The target was a DUF5082 domain-containing protein, or possibly one domain of it. The binding site lay mostly on its helices, where aromatic and other nonpolar side chains sat among serines and acidic residues.

Target sequence: MTEKELLLRHSALIVKDLFKSLNTVVNKYYKFSDTSYKSEVGTSQYWKSVAGMEQMQLEIEQLLEQLKAMDEITNWNSKLHQDRYKFVEKYSEILTRYEEWEQW

The binder was a nanobody, which began as: QVQLVESGGGLVQAGGSLRLSCAASGISVRSPEMAWYRQDPGKQRALVARIDPLGRPKYDDSVKGRFTISRDNAKNTVHLQMNSLKPEDTAVYYCNAISIRGGKQYWGQGTQVTVSS

Residues are numbered sequentially along each chain, rather than by an antibody scheme. All structures and binding changes were computed, not measured, and reflect how a structure prediction model judged each variant's interface. Each trial was built on the best design so far, the working design, and compared with it.

The first trial, Ser31Gly in CDR1, gave a predicted gain. Neither the serine nor the glycine made a steady contact with the target, although the binder's Asp52 now settled against target Tyr37. Glycine allows backbone angles that other residues disfavor, so it may have let the loop sit more comfortably. The mutation was carried forward.

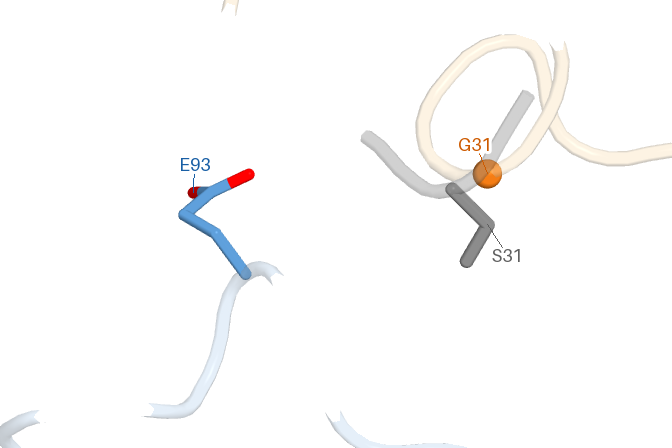
Ser31Gly near target Glu93, with the old side chain in gray, the new one in orange and target residues in blue. In every panel, a dashed line is a polar contact in that particular model; the text goes by what most predictions agree on, which may be fewer bonds.

The next trial combined Ser28Lys in CDR1 with Pro53Phe and Leu54Val in CDR2, and the modelled interaction got stronger. The binder's Pro53 had only grazed target Tyr29, Met53 and Glu93, whereas the phenylalanine nestled against Ser36, Tyr46, Val50 and Met53. Valine kept the leucine's contact with target Tyr30, and position 28 had no lasting partner before or after. In CDR3, Ile100 also picked up target Tyr29 and Gln57. An aromatic ring covering a largely nonpolar patch is an appealing explanation, but no mutation here was tested alone. All three joined the working design.

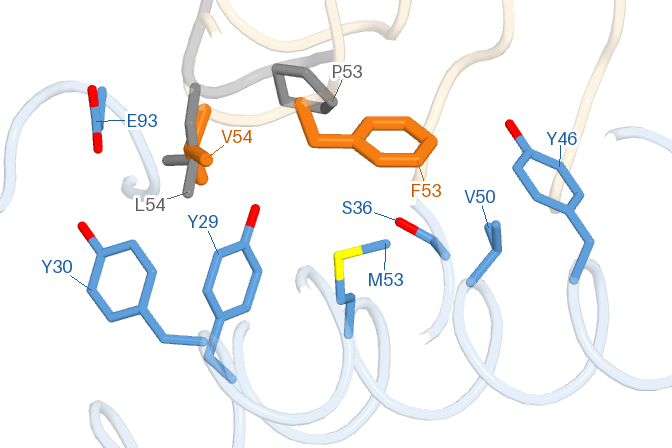
Pro53Phe and Leu54Val among target Tyr29, Tyr30, Ser36, Tyr46, Val50, Met53 and Glu93.

Arg56Ser, in CDR2, was predicted to be strongly deleterious. The arginine had done several jobs on the target, hydrogen bonding to the backbone of Ser33, forming a salt bridge with Asp34 and lying against both Asp34 and Tyr37. With serine there, the model could no longer place the nanobody with confidence. A short, neutral side chain presumably lacked both the reach and the charge to stand in, and the arginine stayed.

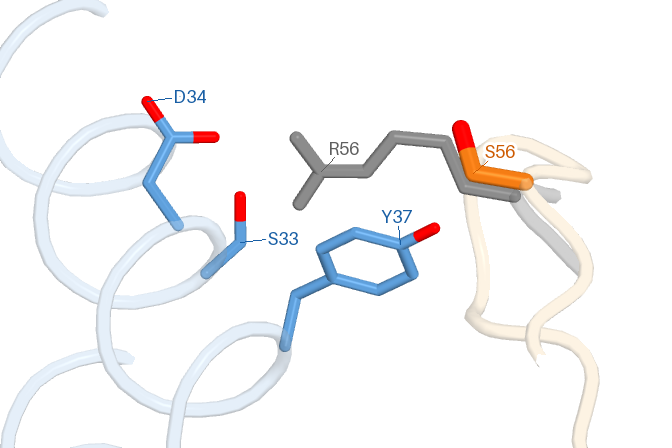
Arg56Ser overlaid on the earlier design's pose, with target Ser33, Asp34 and Tyr37.

In CDR3, Gln105Glu was predicted to be neutral. The glutamine had rested against target Trp47, while the similarly shaped but negatively charged glutamate found no steady partner. That contact apparently contributed little. The working design kept its glutamine.

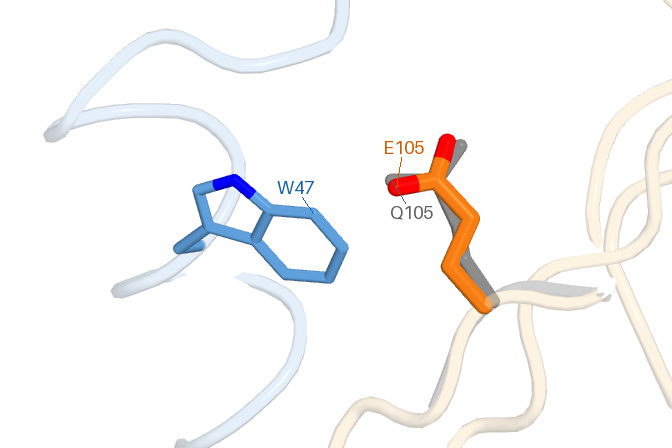
Gln105Glu beside target Trp47.

Ile100Phe, in the same loop, brought a large predicted loss. The phenylalanine touched the same target residues as the isoleucine had: Tyr29, Met53, Glu54 and Gln57. Nearby, however, the backbone of the binder's Gly102 lost its hydrogen bond to target Glu54. The bulkier ring may have nudged the loop out of position, a reminder that a residue can keep its own partners while its neighbors lose theirs. The mutation was dropped.

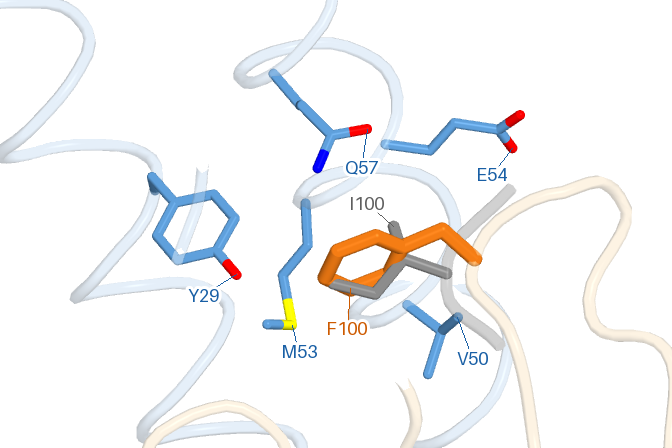
Ile100Phe with target Tyr29, Val50, Met53, Glu54 and Gln57.

Back in CDR2, Asp52Tyr was expected to reduce affinity sharply. The small aspartate had been tucked against target Tyr37, and the tyrosine variant yielded no trustworthy binding arrangement. There may have been too little room for a ring, or the aspartate may have helped shape its loop, but without reliable new contacts the cause remained open. Asp52 was retained.

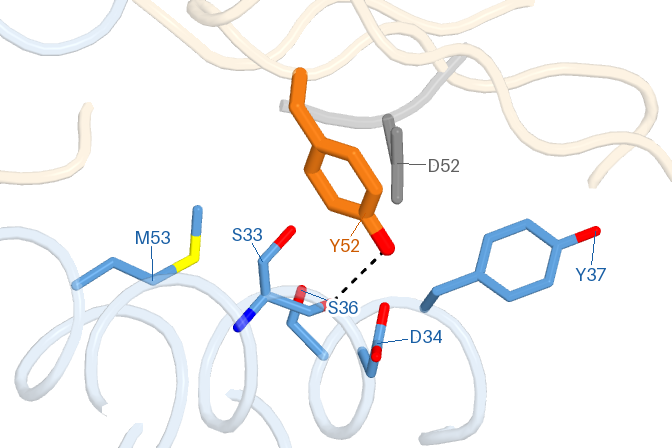
Asp52Tyr with target Ser33, Asp34, Ser36, Tyr37 and Met53.

With Ile100Leu in CDR3, the modelled interaction stayed about as strong. Leucine kept the contact with target Met53 and added Val50, while giving up Tyr29, Glu54 and Gln57. Set beside the phenylalanine result, this suggested that a nonpolar side chain of moderate size mattered more than its exact set of partners. Isoleucine remained in the working design.

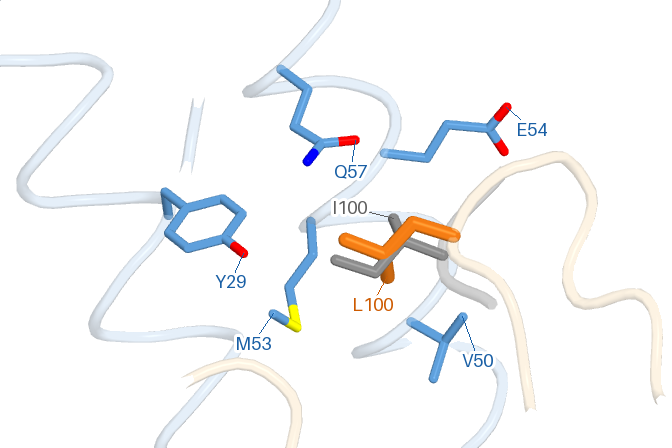
Ile100Leu with target Tyr29, Val50, Met53, Glu54 and Gln57.

The variant carrying Glu33Asp in CDR1 was predicted to bind worse. The glutamate had both hydrogen bonded to target Tyr46 and leaned against it. Aspartate, shorter by one methylene group, preserved the bond but not the packing, and the binder's Arg50 lost a hydrogen bond to the backbone of target Ser39. Since the charge was unchanged, length seemed to be what counted, and Glu33 stayed.

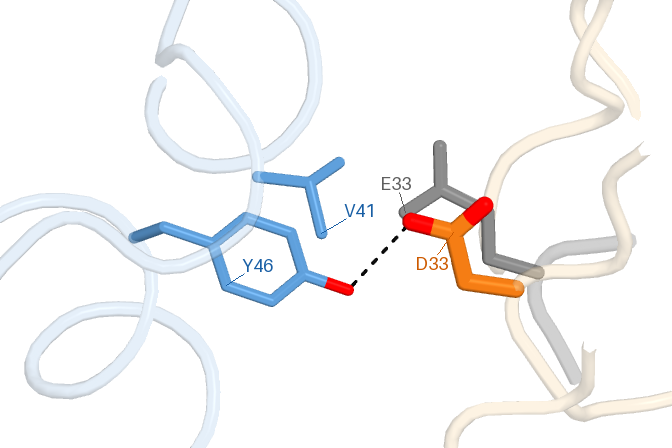
Glu33Asp next to target Val41 and Tyr46.

Another trial joined Val54Asn and Arg56Ser in CDR2 with Gly102Asp in CDR3, and the modelled interaction got much weaker. In the working design, Val54 had touched target Tyr30, Arg56 had held Ser33, Asp34 and Tyr37, and the Gly102 backbone had bonded to Glu54. The variant had no convincing placement on the target. Arg56Ser had already had that effect alone, so the trial said little about its two companions. None was kept.

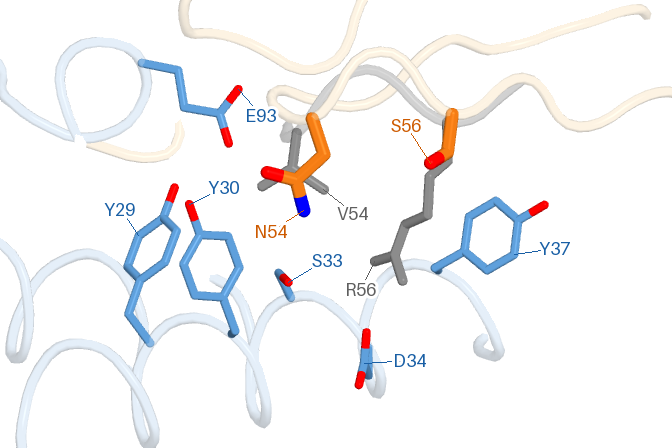
Val54Asn and Arg56Ser overlaid on the earlier design's pose, with target Tyr29, Tyr30, Ser33, Asp34, Tyr37 and Glu93.

Pro32Asn, in CDR1, was expected to enhance affinity. The proline had made no steady contact, and the asparagine merely brushed target Thr96. The more telling changes lay around it. The binder's Gly31 formed a backbone-to-backbone hydrogen bond with target Glu93, its Arg30 packed against that same glutamate, and its Val54 reached target Tyr29. Proline's ring restricts the backbone, so replacing it probably freed the loop to lie more snugly on the target. Asn32 became part of the working design.

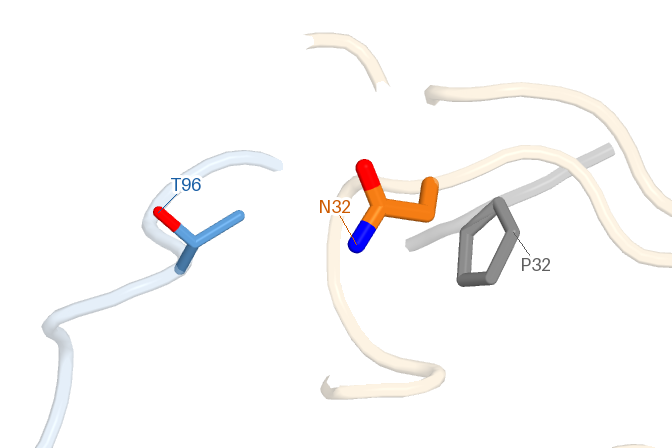
Pro32Asn near target Thr96.

Val54Asp in CDR2 produced a predicted loss. The valine had sat against target Tyr29, Tyr30 and Ile94. Aspartate made hydrogen bonds to target Tyr29 and Ser33 but packed only against Tyr29. Elsewhere, the binder's Gly31 and framework Asn73 lost their hydrogen bonds to target Glu93, and its Ile100 came away from Tyr29. Taking a carboxylate out of water is costly, and the new bonds probably could not repay both that cost and the lost contacts. Valine was kept.

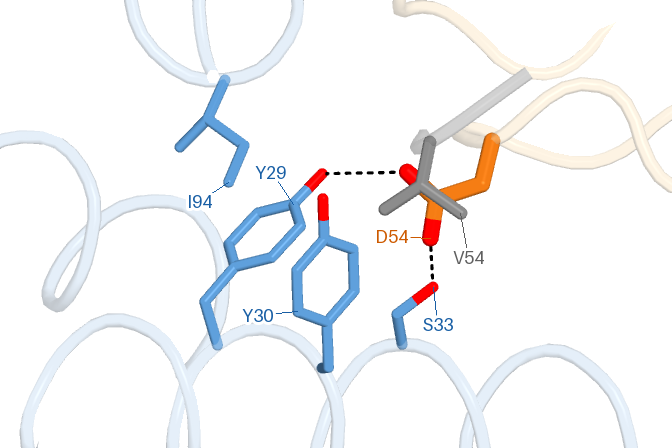
Val54Asp among target Tyr29, Tyr30, Ser33 and Ile94.

Asn32Gln, Arg50His and Gly102Ile, one mutation in each CDR, were together predicted to be highly deleterious. Gln32 lacked the asparagine's faint touch on target Thr96. Arg50 had hydrogen bonded to the target backbone at Ser36 and Tyr37 and rested on Val41, whereas the shorter histidine only packed against Tyr37. Ile102 lost the glycine's backbone bond to target Glu54. The binder's Phe53 did gain contact with target Tyr46, but apparently too little to compensate. The missing hydrogen bonds were a plausible cause, though the blame could not be pinned on one mutation, and the set was discarded.

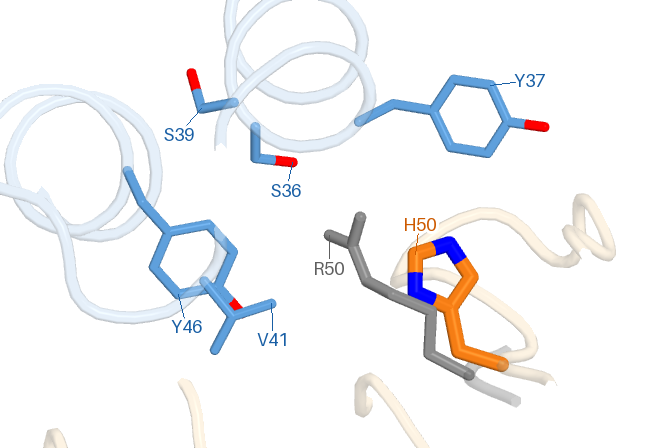
Arg50His with target Ser36, Tyr37, Ser39, Val41 and Tyr46.

A variant with Arg56Lys in CDR2 and Ile100Asp and Arg101Gly in CDR3 was predicted to bind far worse. Lysine preserved the positive charge but lacked the branched guanidinium group of Arg56, which had engaged target Ser33 and Asp34. Aspartate put a charge where Ile100 had packed against target Met53, Glu54 and their neighbors, and glycine removed the side chain that had formed a salt bridge with target Glu61. No dependable model of the complex emerged, so these effects could not be separated. The working design was unchanged.

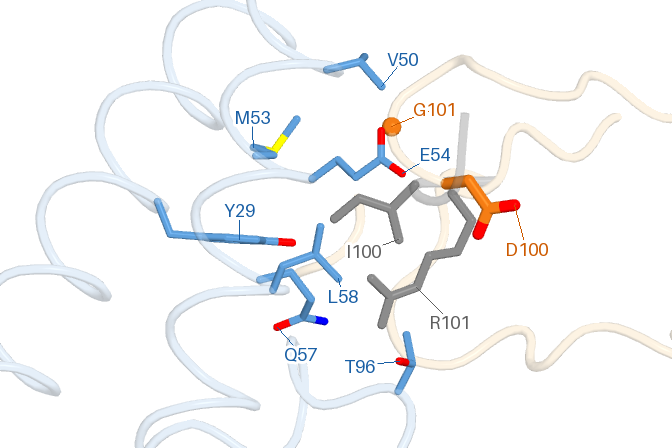
Ile100Asp and Arg101Gly overlaid on the earlier design's pose, with target residues including Tyr29, Met53, Glu54, Gln57 and Leu58.

Val54Ala in CDR2 left predicted binding essentially unchanged. The smaller alanine still touched target Tyr30 but no longer packed against Tyr29 or Ile94, and the binder's Ile100 also lost Tyr29. In exchange, the binder's Phe53 made a backbone hydrogen bond to target Tyr29, while its Arg101 bonded to target Gln57 and lay against Leu58. These shifts may have balanced out, and the position seemed to accept a smaller side chain more readily than an acidic one. Val54 stayed in place.

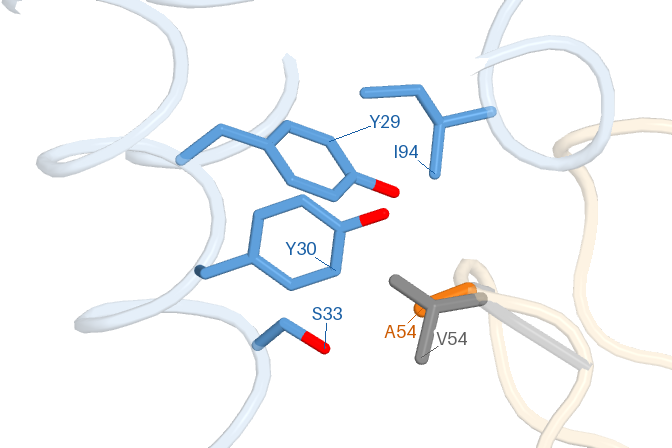
Val54Ala among target Tyr29, Tyr30, Ser33 and Ile94.

Gln105Glu in CDR3 was tried again, now with Asn32 present, and gave neither a predicted gain nor a loss. In this background the glutamine only skimmed target Trp47, and the glutamate made no lasting contact. This fitted a position on the fringe of the interface, and the mutation was not adopted.

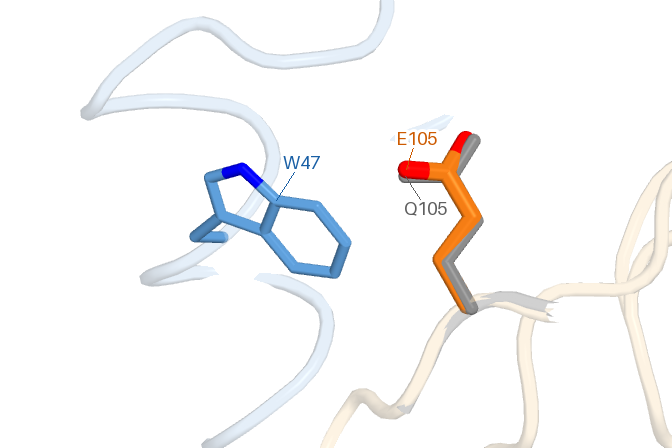
Gln105Glu shown with target Trp47.

Combining Val54His and Arg56His in CDR2 with Gly102Asn in CDR3 led to a large predicted loss. The mutations replaced the valine that sat against target Tyr29, Tyr30 and Ile94, the arginine that held Ser33, Asp34 and Tyr37, and the glycine that bonded to Glu54. The model could not settle on a reliable placement. Histidine is shorter than arginine and mostly uncharged at neutral pH, which made position 56 a likely contributor, although the other mutations may have mattered too. All three were left behind.

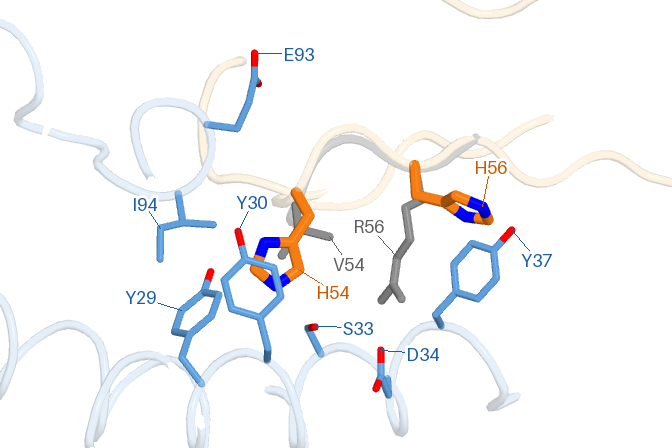
Val54His and Arg56His overlaid on the earlier design's pose, with target residues including Tyr29, Tyr30, Ser33, Asp34, Tyr37 and Ile94.

The best design overall carried Ser28Lys, Ser31Gly, Pro32Asn, Pro53Phe and Leu54Val. It was predicted to bind far better than the starting nanobody, and its interface was modelled with confidence.

Final sequence: QVQLVESGGGLVQAGGSLRLSCAASGIKVRGNEMAWYRQDPGKQRALVARIDFVGRPKYDDSVKGRFTISRDNAKNTVHLQMNSLKPEDTAVYYCNAISIRGGKQYWGQGTQVTVSS

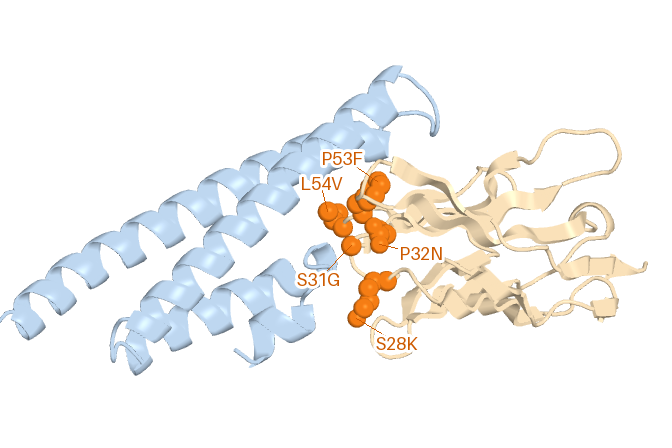
The final complex, with the target in pale blue, the binder in pale orange and side chains that differ from the start as orange spheres.

Against this target, the predictions favored a CDR2 that paired long polar side chains with nonpolar packing. Arg56 held target Ser33, Asp34 and Tyr37, and every variant without it fared far worse. Arg50, Pro57 and Lys58 added hydrogen bonds around target Tyr37, with the compact Asp52 alongside. Phe53 covered target Val50 and Met53, though its contribution was never isolated, and a small nonpolar residue, valine or alanine, suited position 54 next to target Tyr30.

In CDR1, the predictions favored glycine at 31 and asparagine over proline at 32, with the backbone meeting target Glu93, and the full length of Glu33 against target Tyr46. In the final model, Lys28 also paired with target Glu99, while framework Arg71 and Asn73 bonded to target Glu93. In CDR3, they favored isoleucine or leucine at 100 against target Met53. Around it, Ile98 lay on target Tyr46 and Trp47, Arg101 paired with target Glu61, and the Gly102 backbone bonded to target Glu54, although none of these was tested alone. Position 105 accepted glutamine or glutamate. The changes to avoid, by these predictions, were large rings at 52 or 100, an aspartate at 54, a shorter acid at 33 and the loss of the arginine at 56.